Designing a minibinder against an SDR family oxidoreductase

Our target is an SDR family NAD(P)-dependent oxidoreductase from Actinomycetes.

Here is the target sequence: MRTALVTGAERGLGLETARALLRLGFTVELGVFDVVEGERARRELAEFEYVGTVPLDVRDDRSIEKAFDEIGERHGVLDVLVNNAGVTGMASAAEVTRAQLEEIFHVNAFGPVLVTKAALPLLRRSASARIVNVSSGGGSLARASAFAGSGLPALPILAYATSKSALNMITVQTDLMLRGDPQLRHIKVNAVSPGTSATHVSGFQGQSPAEGARIIVQLATIEDDGPSGGFFELDGPVPW

And here is the starting binder: MLIFYEVLELLEEFAELLSDDEEFEEMIEKFAELIENGADEEEIKKLFEDIMEYINKNKDKFKVVRYN

Predicted starting complex, target first:
Amino acid sequence: MRTALVTGAERGLGLETARALLRLGFTVELGVFDVVEGERARRELAEFEYVGTVPLDVRDDRSIEKAFDEIGERHGVLDVLVNNAGVTGMASAAEVTRAQLEEIFHVNAFGPVLVTKAALPLLRRSASARIVNVSSGGGSLARASAFAGSGLPALPILAYATSKSALNMITVQTDLMLRGDPQLRHIKVNAVSPGTSATHVSGFQGQSPAEGARIIVQLATIEDDGPSGGFFELDGPVPW
Amino acid sequence: MLIFYEVLELLEEFAELLSDDEEFEEMIEKFAELIENGADEEEIKKLFEDIMEYINKNKDKFKVVRYN
């Protein structure tokens, strides 16, 4: 039986990713910032015997350390890490503040780096460890650059978009490090764009959170000859 | 048309942040509907511009949000 940790699993895409992994027979730990919401999420999954919660604020080194101490004690190994915790926020380049940048980068970029670092001792023990970084199509430089020719006003998403571009490079650099270490080179790491994860946009044919979770689960369960160091959506590779 | 789908994906990522804002959700739902039904591009563009105006009018709401 394989063990997974999903960060930001209180609701939405993280919760649906955890549900999909449980349906595949994983033991799943819900990494949650809000422990009250985390318990509510666990109860929604109560039909599964092997679902737990662990407090995990990806901005806090002690929280990260304690979470992996608990996971190590409970499971001894980690087969899947999903770095899903994230925040968004809007401001134009002329209006963005240092505080917005810091908060968005702490969660979306620094968090995955530090969580992954803490997870490595447990991921190393897995025969088929997988890391999935939940990015966004908004982090694609190619897509953002092509937008300039559209004649449309740009969404004011500088901090969010740059944090996801950073996560894309973090994915590449993590993969390079893993490949260079004989004890870690079996670990695969990929970034994904889940498309829509809006749970409250019901009533039209946009993607549900369950559909957004499909690419995450696909990369979390990829075979040994599958990719590492890439950026994907359900339709295939996304340009950086 | 692909660029409208990419914008819609981004808008939906942000719509979860404001799940109690029915007006924003309705605008996104209509935007998605126009795209999926192949509406005239000028109609889609006009609705997107209305969404942008709404975002600008409500900047404090859109500035800092917590979601996974």

The structures and effects described here all come from computation, not from experiment.

We begin with two changes in the binder's third helix, M52→V and K63→Q. M52 rests against the target's P153 and L155, while K63 only grazes its G89, M90 and Q100. The prediction for this pair: essentially no change in binding. The shorter valine keeps P153 but lets go of L155, and the glutamine stays peripheral. Methionine's full reach may be dispensable. We keep the starting design.

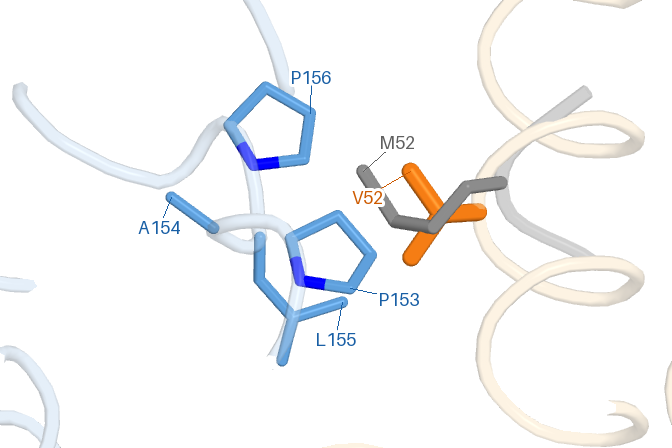
M52→V near target P153 and L155, with the old side chain in gray, the new one in orange and target residues in blue. The close-ups each come from a single predicted structure, whose polar contacts are dashed; the text goes by what most predictions agree on, which may be fewer bonds.

Next come E49→H and M52→F, on the same helix. Both old residues touch target P153, and M52 also reaches L155. For this variant, the predicted affinity holds steady. Histidine and phenylalanine each meet P153, but the ring at 52 misses L155, so its extra bulk seems to buy nothing. The start is still our running best.

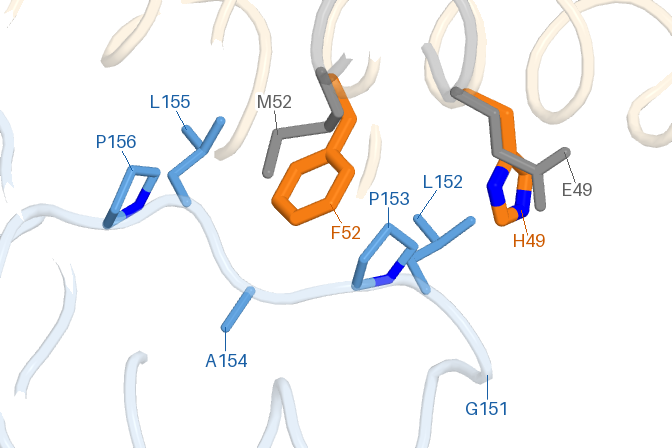
E49→H and M52→F beside the target loop from G151 to P156.

Step three combines K63→S, at that lightly engaged position, with R66→Q in the binder's tail. R66 lies against target F33 and hydrogen bonds through its backbone to target R11, but also sits near the like charge of target R59. Modelled in complex with the target, the variant is seemingly no different as a binder. The backbones of S63 and Q66 bond to target Q100 and T88 respectively, and binder Y67 picks up target R59 and E103. These gains and the relief of repulsion may simply offset the arginine's lost contacts. Neither change is kept.

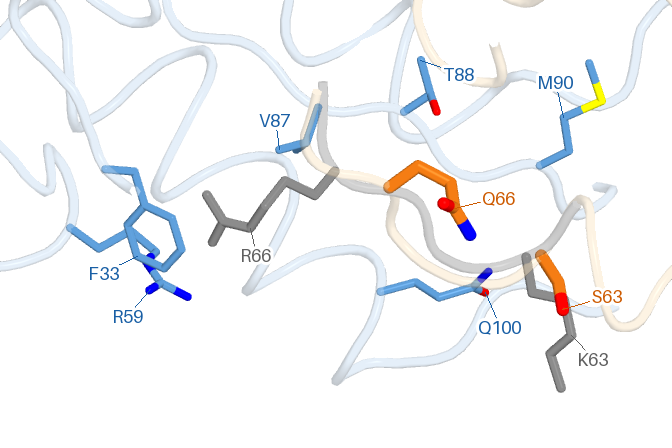
K63→S and R66→Q, with target F33, R59, T88 and Q100.

Now take E6→Y in the first helix and F48→Y in the third. E6 forms a salt bridge with target R143, and F48 sits against target L152, P153 and L155. The double change boosts predicted affinity for the target. Y6 gives up the salt bridge but spreads across target R143, A144 and F147. Y48 loses L155 but keeps L152 and P153, adding a hydrogen bond to the P153 backbone. Broader ring packing and a well-placed hydroxyl could both help, though this step cannot separate them. Both tyrosines go into the new running best.

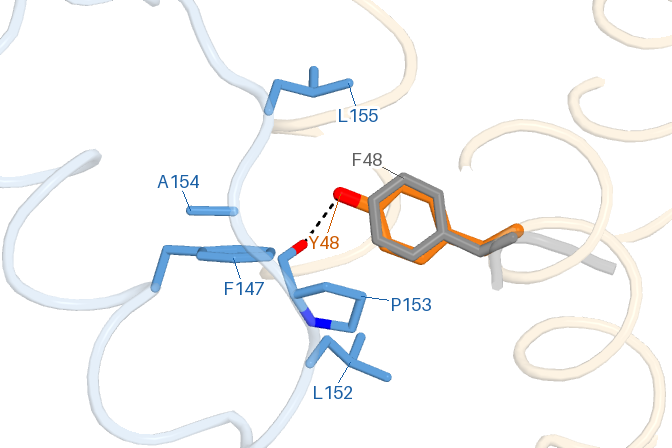
F48→Y, with target F147, L152, P153 and L155.

Step five is E9→V, in the first helix. The glutamate hydrogen bonds to target S193 and the G137 backbone and touches G195 and T196, although the target's negative E233 is close by. When introduced into this binder, E9→V is predicted to impair binding. Valine retains only G195, and its side chain cannot hydrogen bond. Those bonds are probably worth more than the nearby like charge costs, so E9 stays.

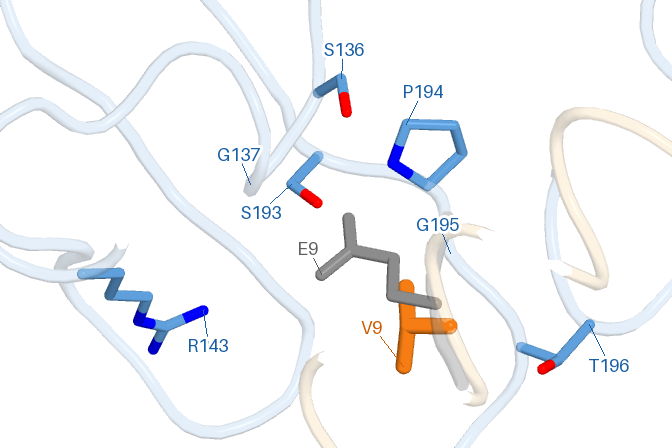
E9→V among target G137, S193, G195 and T196.

Further along that helix we have L11→F, replacing a leucine that contacts target L155. Set against the running best, the variant's computed affinity comes out about even. Phenylalanine meets the same L155. Elsewhere, binder Y6 gains target G137 while binder F4 loses target L152, which looks like an even trade. We stay with leucine.

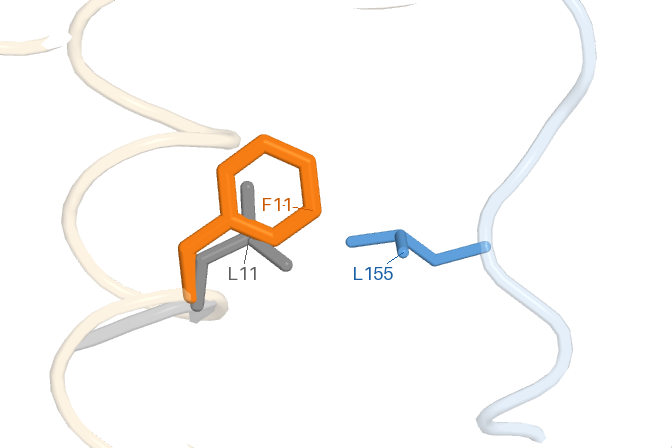
L11→F next to target L155.

Back in the tail, the change is Y67→L. This tyrosine lies against the target's V87 and V107. The prediction for Y67→L: a worse binder. Leucine keeps V87 and finds target F33, but loses V107. Binder R66 and N68 also lose hydrogen bonds to the target backbone at T88 and G86. The ring may therefore hold the tail where its neighbours can pair with that loop, and we retain it.

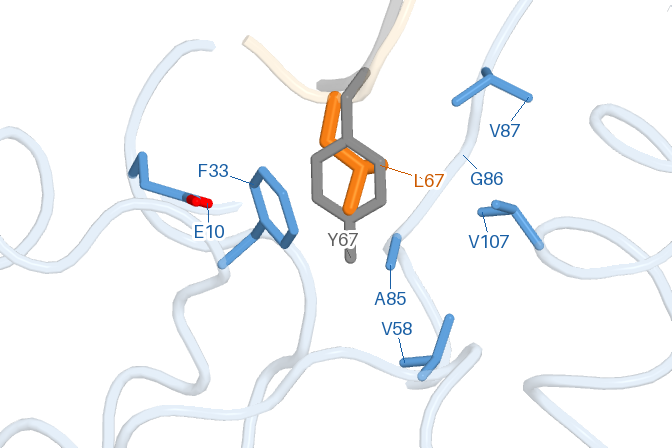
Y67→L, with target F33, G86, V87 and V107.

Step eight pairs that same Y67→L with Y48→L in the third helix, where the tyrosine touches target L152 and P153 and bonds to the P153 backbone. For this variant, the predicted affinity declines sharply. L48 preserves the packing without the hydrogen bond, and L67 now merely brushes target R11, G86 and V87. Since the drop exceeds that of Y67→L alone, Y48 probably contributes something of its own, through its hydroxyl, its ring or both. We discard the pair.

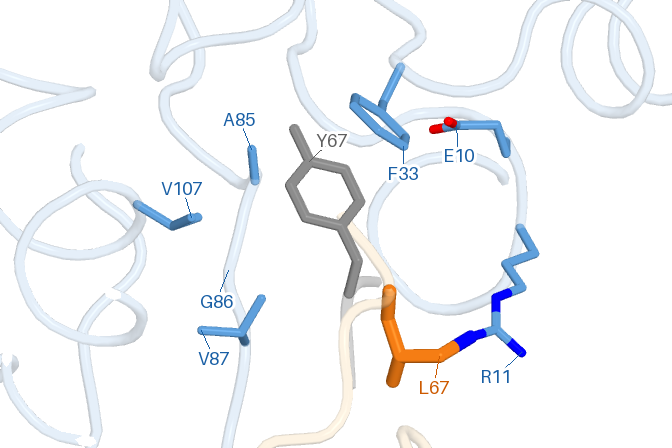
Y67→L, with target R11, G86, V87 and V107.

We move to Y6→G and E16→A, both in the first helix. Y6 covers target R143, A144 and F147, whereas E16 has only glancing contact with target G12 and P209. Modelled with the target, this variant is seemingly a much weaker binder. Neither new residue holds a steady contact, and binder V7, L8 and L10 each lose some packing. Removing the ring is the likelier cause, and glycine can also loosen a helix, but we cannot rule out a share for E16→A. The running best stands.

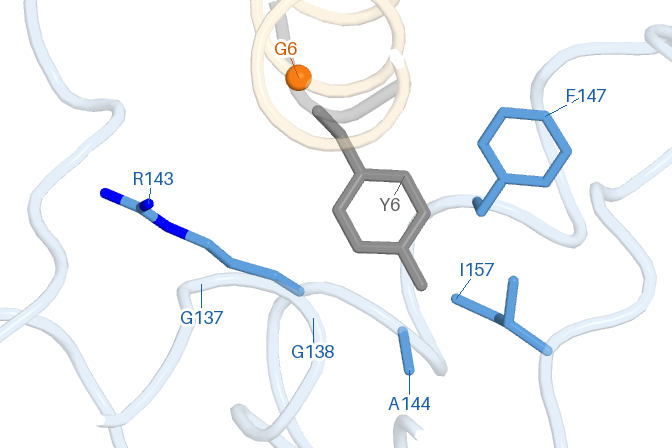
Y6→G, with target R143, A144 and F147.

Step ten is E9→M, again replacing the glutamate that bonds to target G137 and S193. The change compromises predicted affinity for the target. Methionine is long enough to touch target G137 and G195, but makes neither hydrogen bond. A short and a long nonpolar side chain have now both fallen behind, which suggests that this site rewards glutamate's polar end. We keep E9.

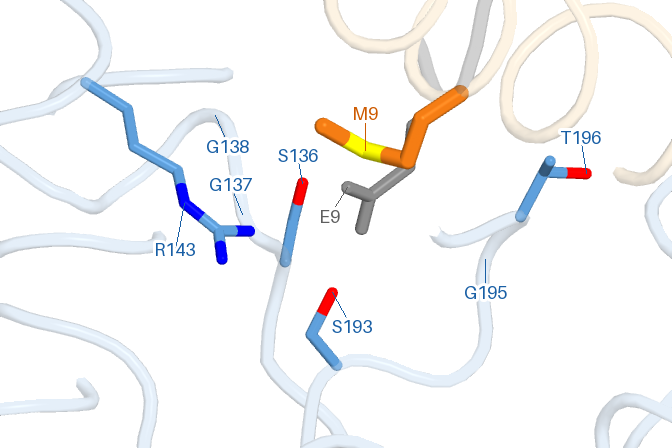
E9→M among target G137, S193, G195 and T196.

Then comes L11→Y, at the first-helix leucine facing target L155. When introduced into this binder, it impairs computed binding. Tyrosine still meets L155, but binder F4 loses target L152 and binder M52 loses target P153. Phenylalanine was tolerated here, so the trouble may be the added hydroxyl beside a nonpolar patch. Leucine remains.

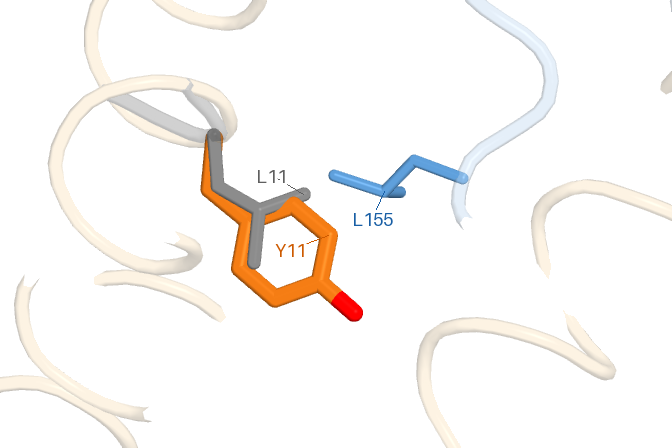
L11→Y next to target L155.

Next door is L10→I. This leucine nestles among target G138, L155, I157 and Y160. Set against the running best, the variant's predicted affinity comes out ahead. Isoleucine keeps G138, L155 and I157 but drops Y160, while binder E16 gains a hydrogen bond to the backbone of target L13. That bond also appeared in variants that did not improve, so the contacts do not really explain the gain. Perhaps the earlier branching fits more snugly. I10 joins Y6 and Y48 in the running best.

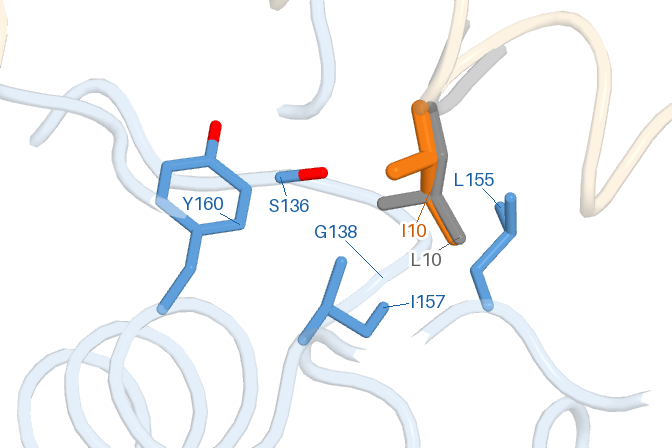
L10→I among target G138, L155, I157 and Y160.

Step thirteen is V64→I, at a tail residue that only skims target T88 and G89. The prediction for V64→I: a worse binder. Isoleucine makes the same faint contacts, but binder N68 loses its packing against target A85 and hydrogen bonds to the backbone of N84 and G86. The extra bulk may shift the end of the tail. We leave the valine in place.

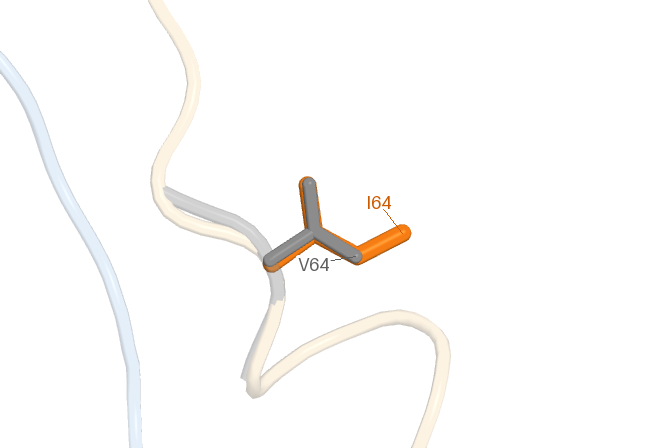
V64→I, with no target residue near enough to be drawn.

Now consider M52→L in the third helix with V65→L in the tail. M52 touches target P153 and L155, and V65 tucks against target V87, E103 and I104. For this variant, the expected affinity declines. L52 keeps methionine's partners. L65 gains a backbone hydrogen bond with target T88 but loses valine's packing, and binder N68 again slips from target N84 and A85. The tail seems the likelier source of the loss, though neither change is tested alone. Neither goes forward.

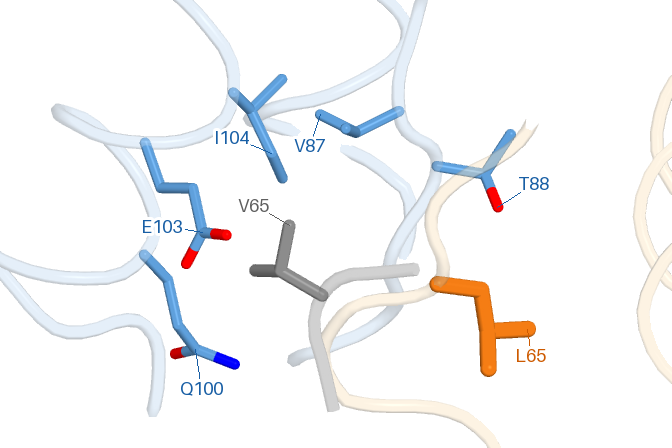
V65→L, with target V87, T88, E103 and I104.

Step fifteen brings L8→A and E13→R, in the first helix. L8 leans on target T196 and A198, and E13 hydrogen bonds to target S136 and Y160. Modelled in the complex, the variant is seemingly a weaker binder. Alanine hardly reaches T196, and arginine just grazes target L13, N84 and Y160, without the former bonds. Glutamate accepts hydrogen bonds from hydroxyls in a way arginine cannot, so lost bonding, lost packing or both could be responsible. We set the pair aside.

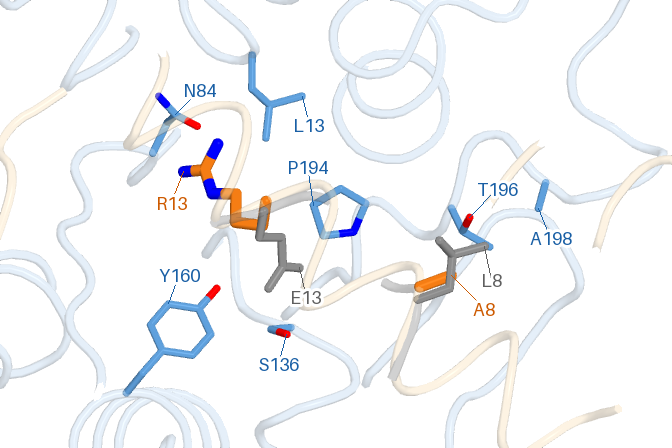
L8→A and E13→R, with target S136, Y160, T196 and A198.

The best design overall is therefore the one from step twelve, carrying E6→Y, L10→I and F48→Y. It is predicted to bind far better than the start, and its interface is modelled with confidence.

Here is its sequence: MLIFYYVLEILEEFAELLSDDEEFEEMIEKFAELIENGADEEEIKKLYEDIMEYINKNKDKFKVVRYN

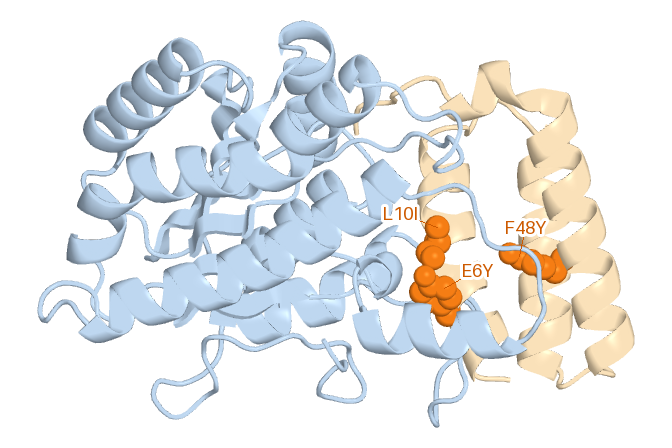
The whole final complex, with the target in pale blue, the binder in pale orange and the side chains that differ from the start as orange spheres.

So what does this target want from a binder? Along the first helix, the predictions favor a tyrosine at position 6 to cover target R143, A144 and F147, and isoleucine over leucine at 10. Position 11 accepts nonpolar leucine or phenylalanine. Among these sit glutamates at 9 and 13, hydrogen bonding to target G137 and S193, and to S136 and Y160. Binder F14 also fits against target M90, I157 and Y160, though it was never varied.

On the third helix, the predictions favor tyrosine at 48, which both packs against and bonds to the target loop around P153, while 49, 52 and 63 appear more forgiving. In the tail they favor small valines at 64 and 65 and tyrosine at 67, an arrangement that lets binder R66 and N68 bond to the target backbone from N84 to T88.

The changes to avoid, by these predictions, are nonpolar replacements at 9, tyrosine at 11 and anything that dislodges the tail. Glycine at 6, leucine at 48, alanine at 8 and arginine at 13 also look unfavorable, though each was seen only alongside another change.